Scientist: The target is a YpoC-like domain-containing protein from Bacillaceae: MSKPNSVEYQRYFAEWIQLKGHLVLSFKVKNDARNELMEQGINLLTVIIDNATGITPINFSDRITFIKQNKNNYTAFRQLDELFKEMKKKIAVMLILKK
The starting antibody Fv is: VH: EVKLEESGGGLVQPGGSMKLSCAASGFILSFLGIDWVRQSPEKGLEWVAEIKTRVKNFAIHYAESVKGRFTVSRDDSKSSVYLQMNSLRAEDTGIYYCSGLRLVYWGQGTLVTVSA VL: QVVLTQSPGIMSASPGEKVTITCSASSSINAVYWFQQKPGTSPKLWIYSTSNLASGVPARFRGSGSGTSYSLTISRMEAEDAATYYCQQSSPTSITFGGGTKLEIK

The predicted pose of the binder on its target:
């Protein structure tokens, strides 16, 4: 599979924004959709990291382990969102530098 | 904004079949599980079936009252979920809703009438 | 399967009256959700996780309870509160609703 271009990365982060909206509601109402939505978010982040060769969030192993073990925890959701924000910034720099 | 729209209801004879559609817009359907819920004057609101997302292998569960007669399916390319209803009975009469995010989002409903 | 029994099935209240609707579970549950429905419309999430008001729900509404006994209370009935109210609970493989309470304004 070829490396994603700028448009493809924008699509991944747009998908996260939609998924995040559902997560906010699911955590607010404390229903059992939280776990399934968090799994989808983790999978999407993994796709982003796998395609962004050499770019990972700081302390990723410890942070993702906590998130995977605490999918019904609002703190884990906030930390997942922070990982997406870190990746978005790093990918934006990468795309500028590869021009 | 999240929208769900049911269609396909109408009049059908006992023993007949009918397929309902639930069209999703304003969100990516594959992110949400969908519940089917029906409503009648006699029973009020009654959960009918669910279909989960890819991370749960699209698992499907049915209420005992419809198991073996109703089938849920999805078509993500059309952003739609379907409820195939077979061997319909008078007690299946009601308004059928599709709902997302475990009963947070609701469509407007579609009326199914099972009558001779 | 958990059976939810609502009481009363139908009631009337004058403006300003306190209203209490009950929801009893056949076995202990962790929480109930309440839905409001007016004729010709879909159910709306009204109270979530027993006691939390959904967005836009007037402060005169209150939810409470634990175990097998839950209630929805309106401190002062208003005409716009006339509707059918359903309680709901979730188990791992099913969702159950109470039979509904039709609340009318006198």
């Amino acid at each position: 599979m070829s490396k994603p271009n700028s448009v493809e990365y924008q699509r991944y982060f747009a998908e996260w924004i939609q998924l995040k909206g559902h997560l906010v509601l699911s955590f607010k109402v404390k229903n059992d959709a939280r776990n399934e939505l968090m799994e989808q978010g983790i999978n999407l982040l993994t796709v982003i990291i796998d395609n962004a060769t050499g770019i990972t969030p700081i302390n990723f192993s410890d942070r993702i382990t906590f998130i995977k073990q605490n999918k019904n925890n609002y703190t884990a959701f906030r930390q997942l969102d922070e990982l997406f924000k870190e990746m978005k910034k790093k990918i934006a720099v990468m795309l500028i530098l590869k021009k | 904004e999240v929208k769900l729209e049911e269609s396909g209801g109408g009049l059908v004879q006992p023993g007949g079949s009918m397929k309902l559609s639930c069209a999703a817009s304003g969100f990516i359907l594959s992110f949400l599980g969908i519940d089917w819920v029906r409503q009648s004057p006699e029973k009020g609101l009654e959960w009918v079936a669910e279909i989960k997302t890819r991370v749960k292998n699209f698992a499907i569960h049915y209420a005992e009252s419809v198991k073996g007669r109703f089938t849920v399916s999805r078509d993500d390319s059309k952003s739609s979920v379907y409820l195939q209803m077979n061997s319909l009975r008078a007690e299946d009469t009601g308004i059928y809703y599709c709902s997302g995010l475990r009963l947070v989002y609701w469509g407007q409903g579609t009326l199914v009438t099972v009558s001779a | 399967q958990v059976v939810l029994t609502q009481s009363p099935g139908i009631m009337s209240a004058s403006p300003g009256e306190k209203v209490t609707i009950t929801c009893s579970a056949s076995s202990s549950i962790n929480a109930v959700y309440w839905f409001q429905q007016k004729p010709g419309t879909s159910p709306k999430l009204w109270i979530y996780s027993t006691s939390n008001l959904a967005s836009g729900v007037p402060a005169r509404f209150r939810g409470s309870g634990s175990g097998t006994s839950y209630s929805l209370t309106i401190s002062r009935m208003e005409a716009e509160d006339a509707a059918t109210y359903y309680c709901q609970q979730s188990s791992p493989t099913s969702i159950t609703f109470g039979g509904g309470t039709k609340l009318e304004i006198k």
How does it sit, numbering each chain sequentially?

Colleague: Heavy-chain CDR-H1 lies against target helix residues Glu15, Gln18, Leu19 and His22, while CDR-H2 meets Glu36, Glu39 and Gln40. CDR-H3 reaches target His22, Leu25, Asn31 and Asp32, and the light chain touches Lys28 and Val29. All structures and binding outcomes here are computer predictions, not measurements.

Scientist: Heavy-chain Leu32 packs against target His22, and light-chain framework Tyr48 against Lys28 and Val29. Is binding better with Leu32→Phe and Tyr48→Gly?

Colleague: Yes, predicted better, making this the incumbent. Phe32 keeps target His22, Gly48 only grazes Val29, and heavy-chain Lys56 gains a hydrogen bond to target Asn35. Removing the tyrosine may let the antibody settle differently, but this pair cannot assign credit.

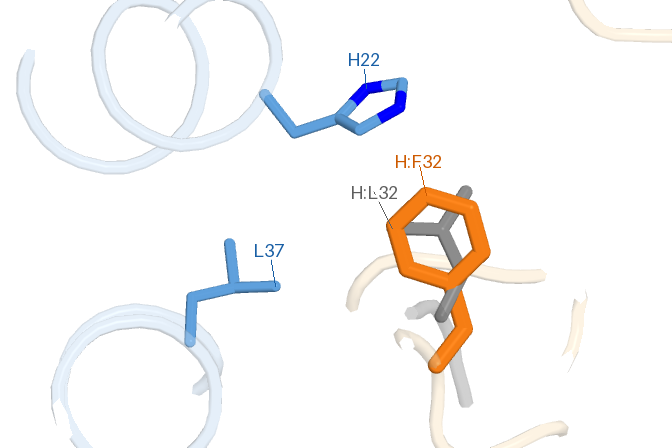
Heavy-chain Leu32→Phe beside His22 and Leu37, with the old side chain gray, the new orange and target residues blue. Only one of the repeated predictions is pictured each time, with dashes for its possible hydrogen bonds; the text follows the consensus of the predictions, so the two can differ.

Scientist: Heavy-chain Ile28 touches target Gln18 and hydrogen-bonds to it through the backbone. Is Ile28→Phe, with light-chain Gly48→Tyr, likely to harm binding?

Colleague: Yes, likely harmful. Phe28 loses that bond, and although Tyr48 regains target Lys28 and Val29, heavy-chain Leu101 and Tyr105 lose His22. Either mutation could be responsible.

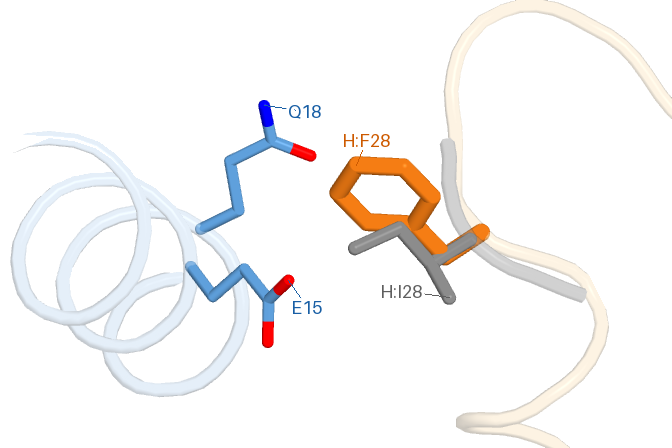
Heavy-chain Ile28→Phe near target Glu15 and Gln18.

Scientist: What about light-chain Gly48→Tyr alone, where glycine just brushes target Val29?

Colleague: Greatly reduced predicted binding, with no reliable pose. Glycine is preferred in this background, though the contacts don't explain why.

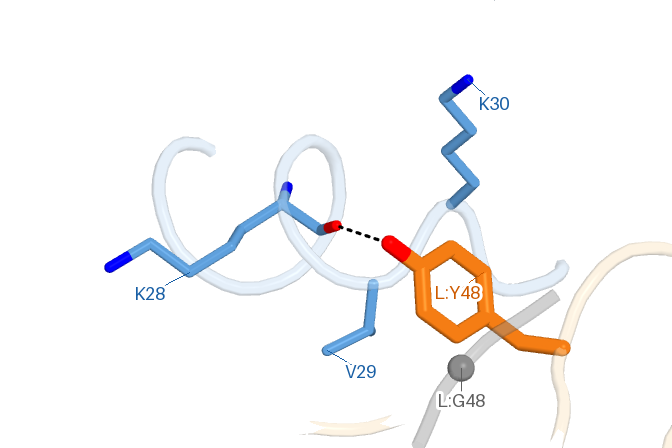
Light-chain Gly48→Tyr near target Lys28, Val29 and Lys30.

Scientist: Heavy-chain Ile28 contacts target Gln18, and Phe32 contacts His22. Would Ile28→Leu with Phe32→Leu make the complex more or less stable?

Colleague: More stable in the model, so both carry forward. Leu28 keeps the backbone bond to target Gln18 and packs against Glu15, perhaps because its branching suits the helix surface. Leu32 still covers His22. Their contributions aren't separated.

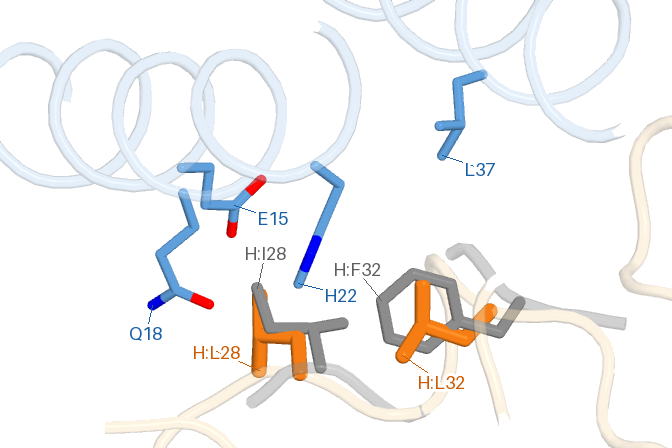
Heavy-chain Ile28→Leu and Phe32→Leu near target Glu15, Gln18 and His22.

Scientist: Heavy-chain Phe31 covers target Glu15, Gln18, Leu19 and His22; light-chain Ser55 skims Leu25 and Lys28. What do Phe31→Thr and Ser55→Gln do?

Colleague: Decline, as predicted. Thr31 retains only a backbone bond to target Gln40, and Gln55 hardly meets Lys28. Losing the ring's broad packing is a plausible cause, though not isolated.

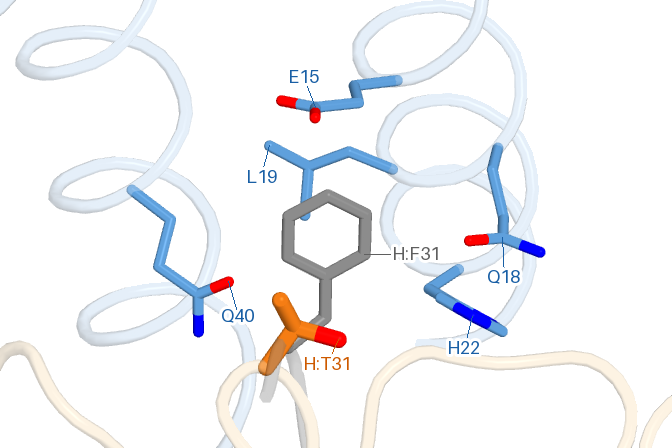
Heavy-chain Phe31→Thr near target Glu15, Gln18, Leu19 and His22.

Scientist: Heavy-chain Leu101 nestles among target His22, Leu25, Ala33 and Leu37, its backbone bonding to Asn31. Is binding better with Leu101→Trp?

Colleague: No, predicted far worse, without a dependable pose. Tryptophan is probably too bulky for this largely hydrophobic pocket.

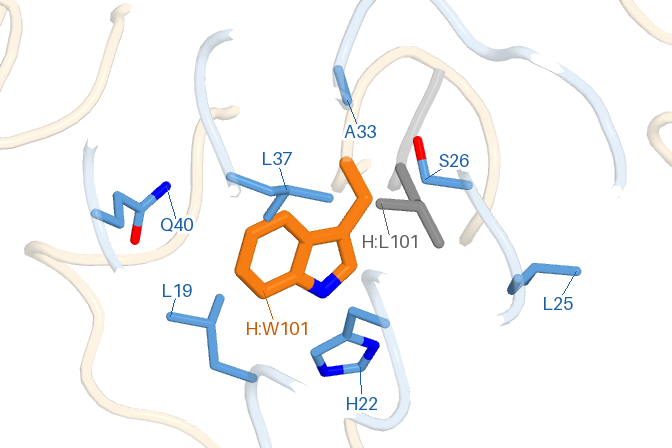
Heavy-chain Leu101→Trp among target His22, Leu25, Ala33 and Leu37.

Scientist: Is heavy-chain Leu101→Arg, in the same pocket, likely to be harmful?

Colleague: Yes, likely very harmful; again no convincing complex emerges. Arginine adds length and charge, so both substitutions suggest the pocket prefers something compact and nonpolar.

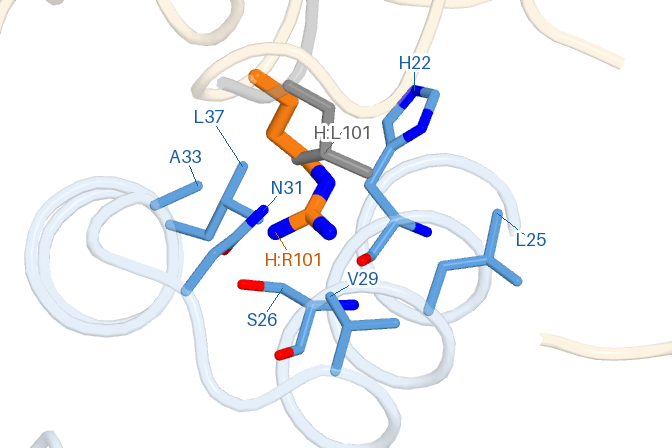
Heavy-chain Leu101→Arg laid onto the incumbent's pose, near target His22, Leu25 and Leu37.

Scientist: Heavy-chain Arg102 lightly touches target Asn31, Asp32 and Ala33. How would you summarise Arg102→Phe?

Colleague: Sharply reduced predicted binding and an uncertain pose. Such light contacts don't explain it, but positive charge may matter near target Asp32 and Glu36.

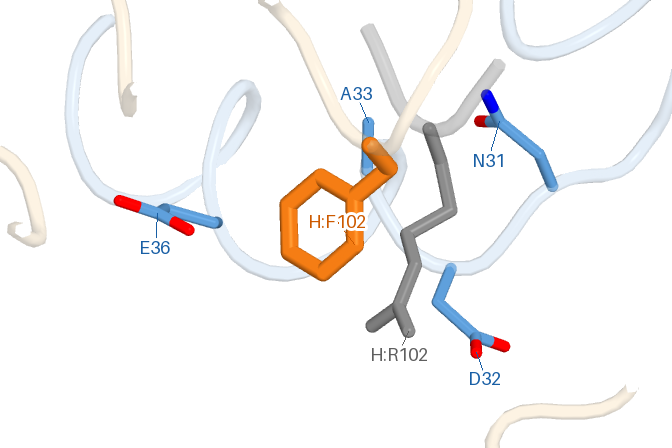
Heavy-chain Arg102→Phe near target Asn31, Asp32 and Glu36.

Scientist: Light-chain Tyr33 hydrogen-bonds to the target's Lys30 backbone and rests on Asn31. Would Tyr33→Arg make the complex more or less stable?

Colleague: Much less stable, the model suggests, with no trustworthy pose. A flexible, charged side chain probably cannot reproduce tyrosine's ring and hydroxyl placement against this loop.

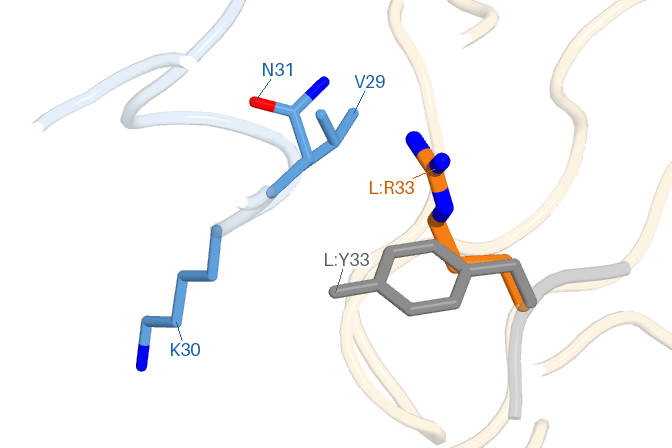
Light-chain Tyr33→Arg laid onto the incumbent's pose, near target Val29, Lys30 and Asn31.

Scientist: Heavy-chain Gly33 grazes target Glu36, while heavy-chain Tyr105 packs against His22 and Leu25 and hydrogen-bonds to His22. Your verdict on Gly33→Arg with Tyr105→Met?

Colleague: A steep predicted decline. Arg33 forms a salt bridge with target Glu36, but Met105 makes no lasting contact and heavy-chain Leu32 loses His22. The new charge pair apparently cannot compensate, and may itself disturb the fit.

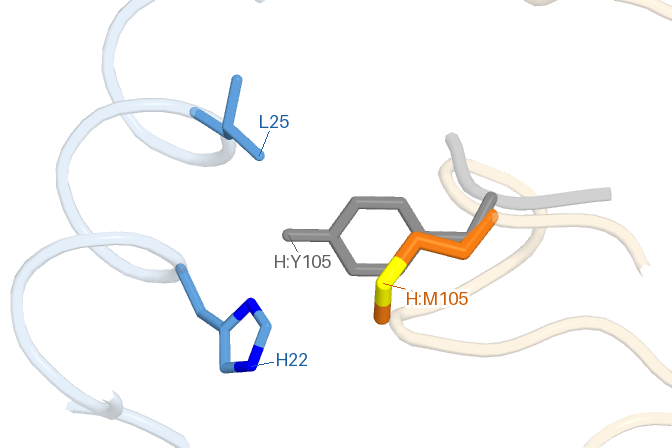
Heavy-chain Tyr105→Met near target His22 and Leu25.

Scientist: Heavy-chain Phe27 and Leu32 both lean on target His22. Is binding better with Phe27→Leu and Leu32→Tyr?

Colleague: No, predicted worse. Tyr32 hydrogen-bonds to target His22 and reaches Leu19 and Leu37, but Leu27 scarcely meets His22, and heavy-chain Leu28 loses its Gln18 bond. Local gains may come at the expense of the loop's seating.

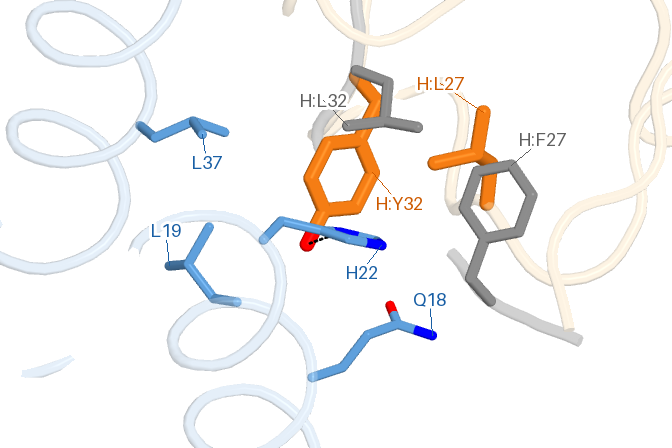
Heavy-chain Leu32→Tyr and Phe27→Leu near target Gln18, Leu19, His22 and Leu37.

Scientist: Heavy-chain Val55 sits against target Glu36, Glu39 and Gln40. Is Val55→His likely to be harmful?

Colleague: Yes, likely very harmful. His55 hydrogen-bonds to target Glu39 but leaves Glu36, while heavy-chain Thr53 loses its backbone bond to Glu36 and Lys56 its bond to Asn35. The ring probably displaces CDR-H2.

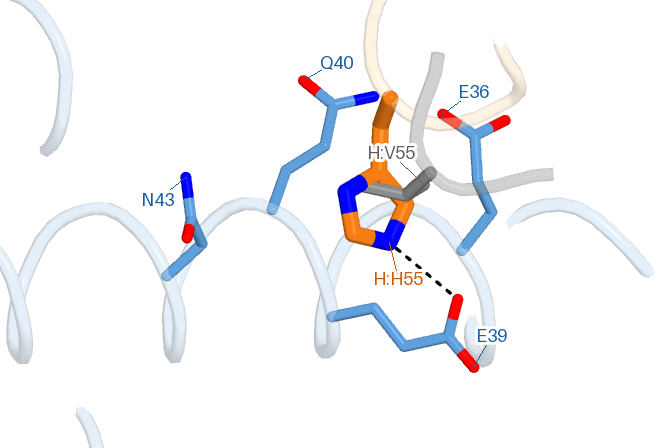
Heavy-chain Val55→His near target Glu36, Glu39 and Gln40.

Scientist: And heavy-chain Val55→Ala at that spot, with light-chain Ala54→Thr, where alanine brushes target Lys28 and Val29?

Colleague: Greatly reduced predicted binding. Ala55 only skims the helix, and Thr54 only Val29. The light-chain mutation may contribute, but valine seems the best size tried for packing against these polar residues' carbon stems.

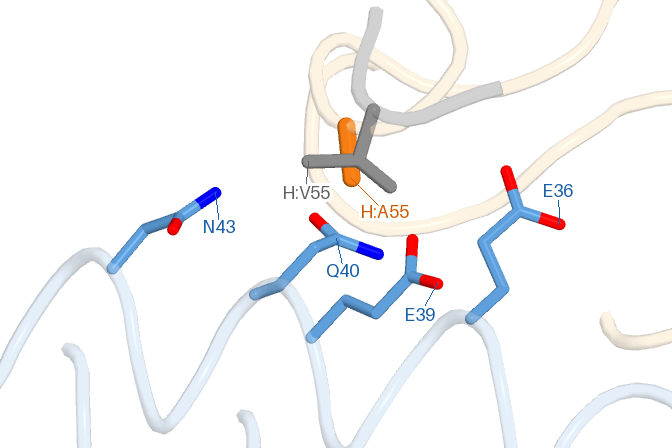
Heavy-chain Val55→Ala near target Glu36, Glu39 and Gln40.

Scientist: Heavy-chain Arg102 skims target Asn31 to Ala33, and light-chain Tyr33 holds Lys30 and Asn31. Would Arg102→Tyr with Tyr33→Trp make the complex more or less stable?

Colleague: Far less stable, by prediction. Tyr102 packs against target Asp32, Ala33 and Glu36, hydrogen-bonding to the last, but Trp33 loses the Lys30 bond and heavy-chain Lys56 its Glu39 salt bridge. Both positions also fared badly when changed singly, so either may be responsible.

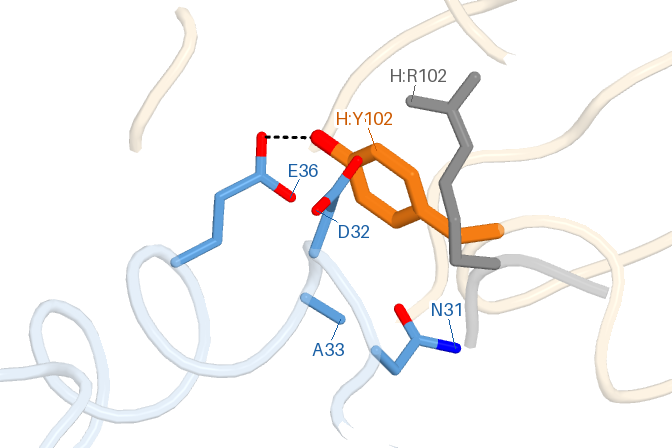
Heavy-chain Arg102→Tyr near target Asp32, Ala33 and Glu36.

Scientist: Heavy-chain Phe31 covers target Glu15, Gln18, Leu19 and His22, and Tyr105 holds His22 and Leu25. What do Phe31→Gly and Tyr105→Asn do?

Colleague: A large predicted decline. Gly31 keeps just its backbone bond to target Gln40, and Asn105 has no persistent contact. Removing both rings probably leaves too much of the helix uncovered.

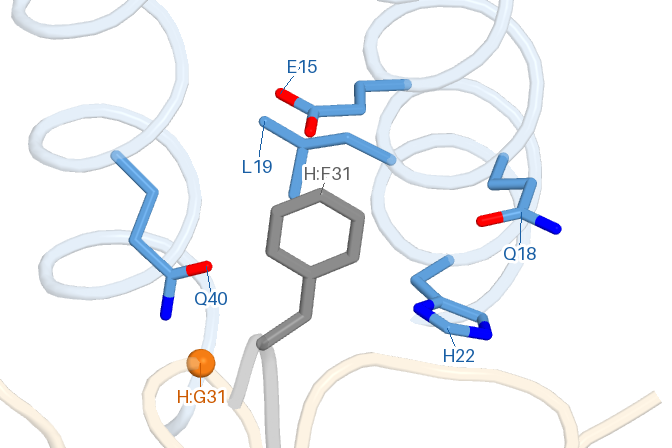
Heavy-chain Phe31→Gly near target Glu15, Gln18, Leu19 and His22.

Scientist: Light-chain Thr93 in CDR-L3 makes no consistent target contact. Is binding better with Thr93→Asn?

Colleague: No, predicted about the same, so the incumbent stays. Asparagine doesn't engage the target either, which probably explains the indifference.

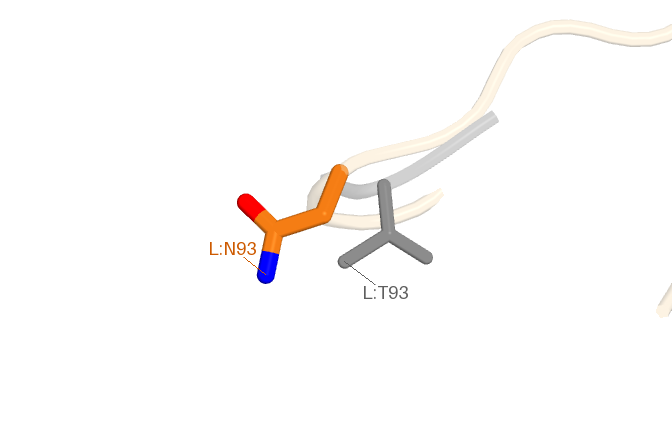
Light-chain Thr93→Asn, with no target residue close enough to draw.

Scientist: Heavy-chain Val104 just reaches target Val29 and Asn31. Is Val104→Ile likely to be harmful?

Colleague: No, likely beneficial, and it joins the incumbent. Ile104 packs against target Leu25 and Val29. One extra carbon plausibly fills a hydrophobic gap, outweighing a lost backbone bond between light-chain Leu53 and target Lys28.

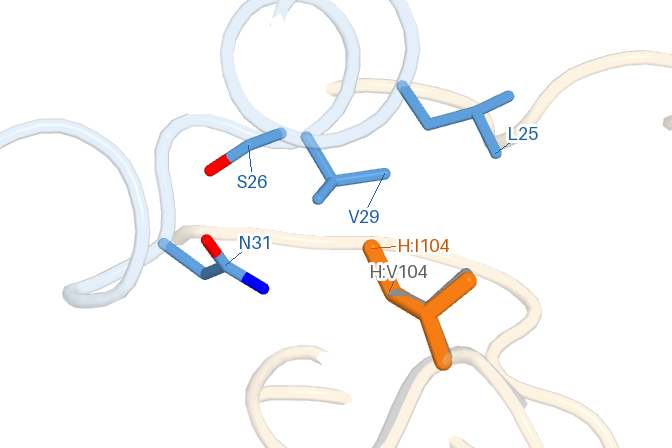
Heavy-chain Val104→Ile near target Leu25, Val29 and Asn31.

Scientist: Heavy-chain Ser30 grazes target Gln40. How would you summarise Ser30→Arg?

Colleague: Enhanced predicted binding, so it is kept. Arg30 reaches target Glu15 and forms a salt bridge, apparently outweighing repulsion from the target's nearby Arg11.

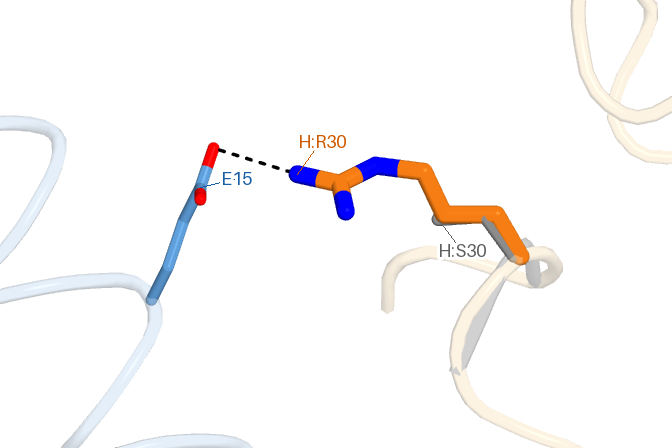
Heavy-chain Ser30→Arg beside target Glu15.

Scientist: Which design is best overall?

Colleague: That one, with heavy-chain Ile28→Leu, Ser30→Arg and Val104→Ile, plus light-chain Tyr48→Gly. It has a confidently modelled interface and is predicted to bind far better than the start.
Its sequences are: VH: EVKLEESGGGLVQPGGSMKLSCAASGFLLRFLGIDWVRQSPEKGLEWVAEIKTRVKNFAIHYAESVKGRFTVSRDDSKSSVYLQMNSLRAEDTGIYYCSGLRLIYWGQGTLVTVSA VL: QVVLTQSPGIMSASPGEKVTITCSASSSINAVYWFQQKPGTSPKLWIGSTSNLASGVPARFRGSGSGTSYSLTISRMEAEDAATYYCQQSSPTSITFGGGTKLEIK

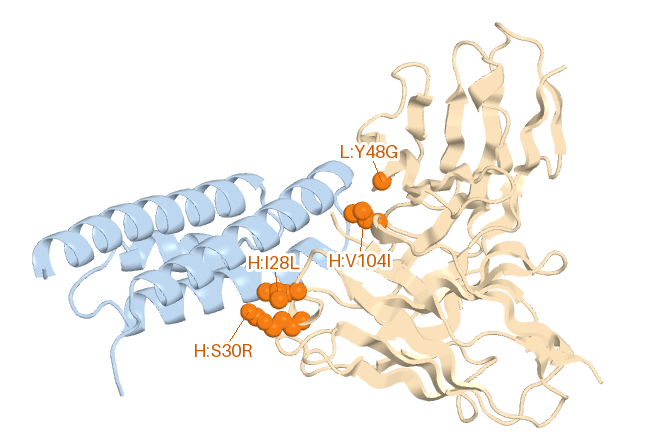
The final complex, target pale blue and binder pale orange, with side chains differing from the start as orange spheres.

Scientist: What does this target want from a binder?

Colleague: The predictions favor closely fitted nonpolar side chains: heavy-chain Leu101 among target His22, Leu25, Ala33 and Leu37, Ile104 against Leu25 and Val29, and Val55 against Glu36, Glu39 and Gln40. Paired mutations also point to heavy-chain Leu28, Phe31, Leu32 and Tyr105 covering the helix from target Glu15 to Leu25.

Around that core, they favor positive heavy-chain residues near target acids: Arg30 at Glu15, Lys56 at Glu39 and Arg102 near Asp32. The light chain does best with Tyr33 against the target's Lys30–Asn31 loop and glycine at 48. They disfavor bulk or charge at heavy-chain 101, aromatics at 102, stripping the rings from 31 and 105, and gaining one polar contact at the cost of several neighbouring ones.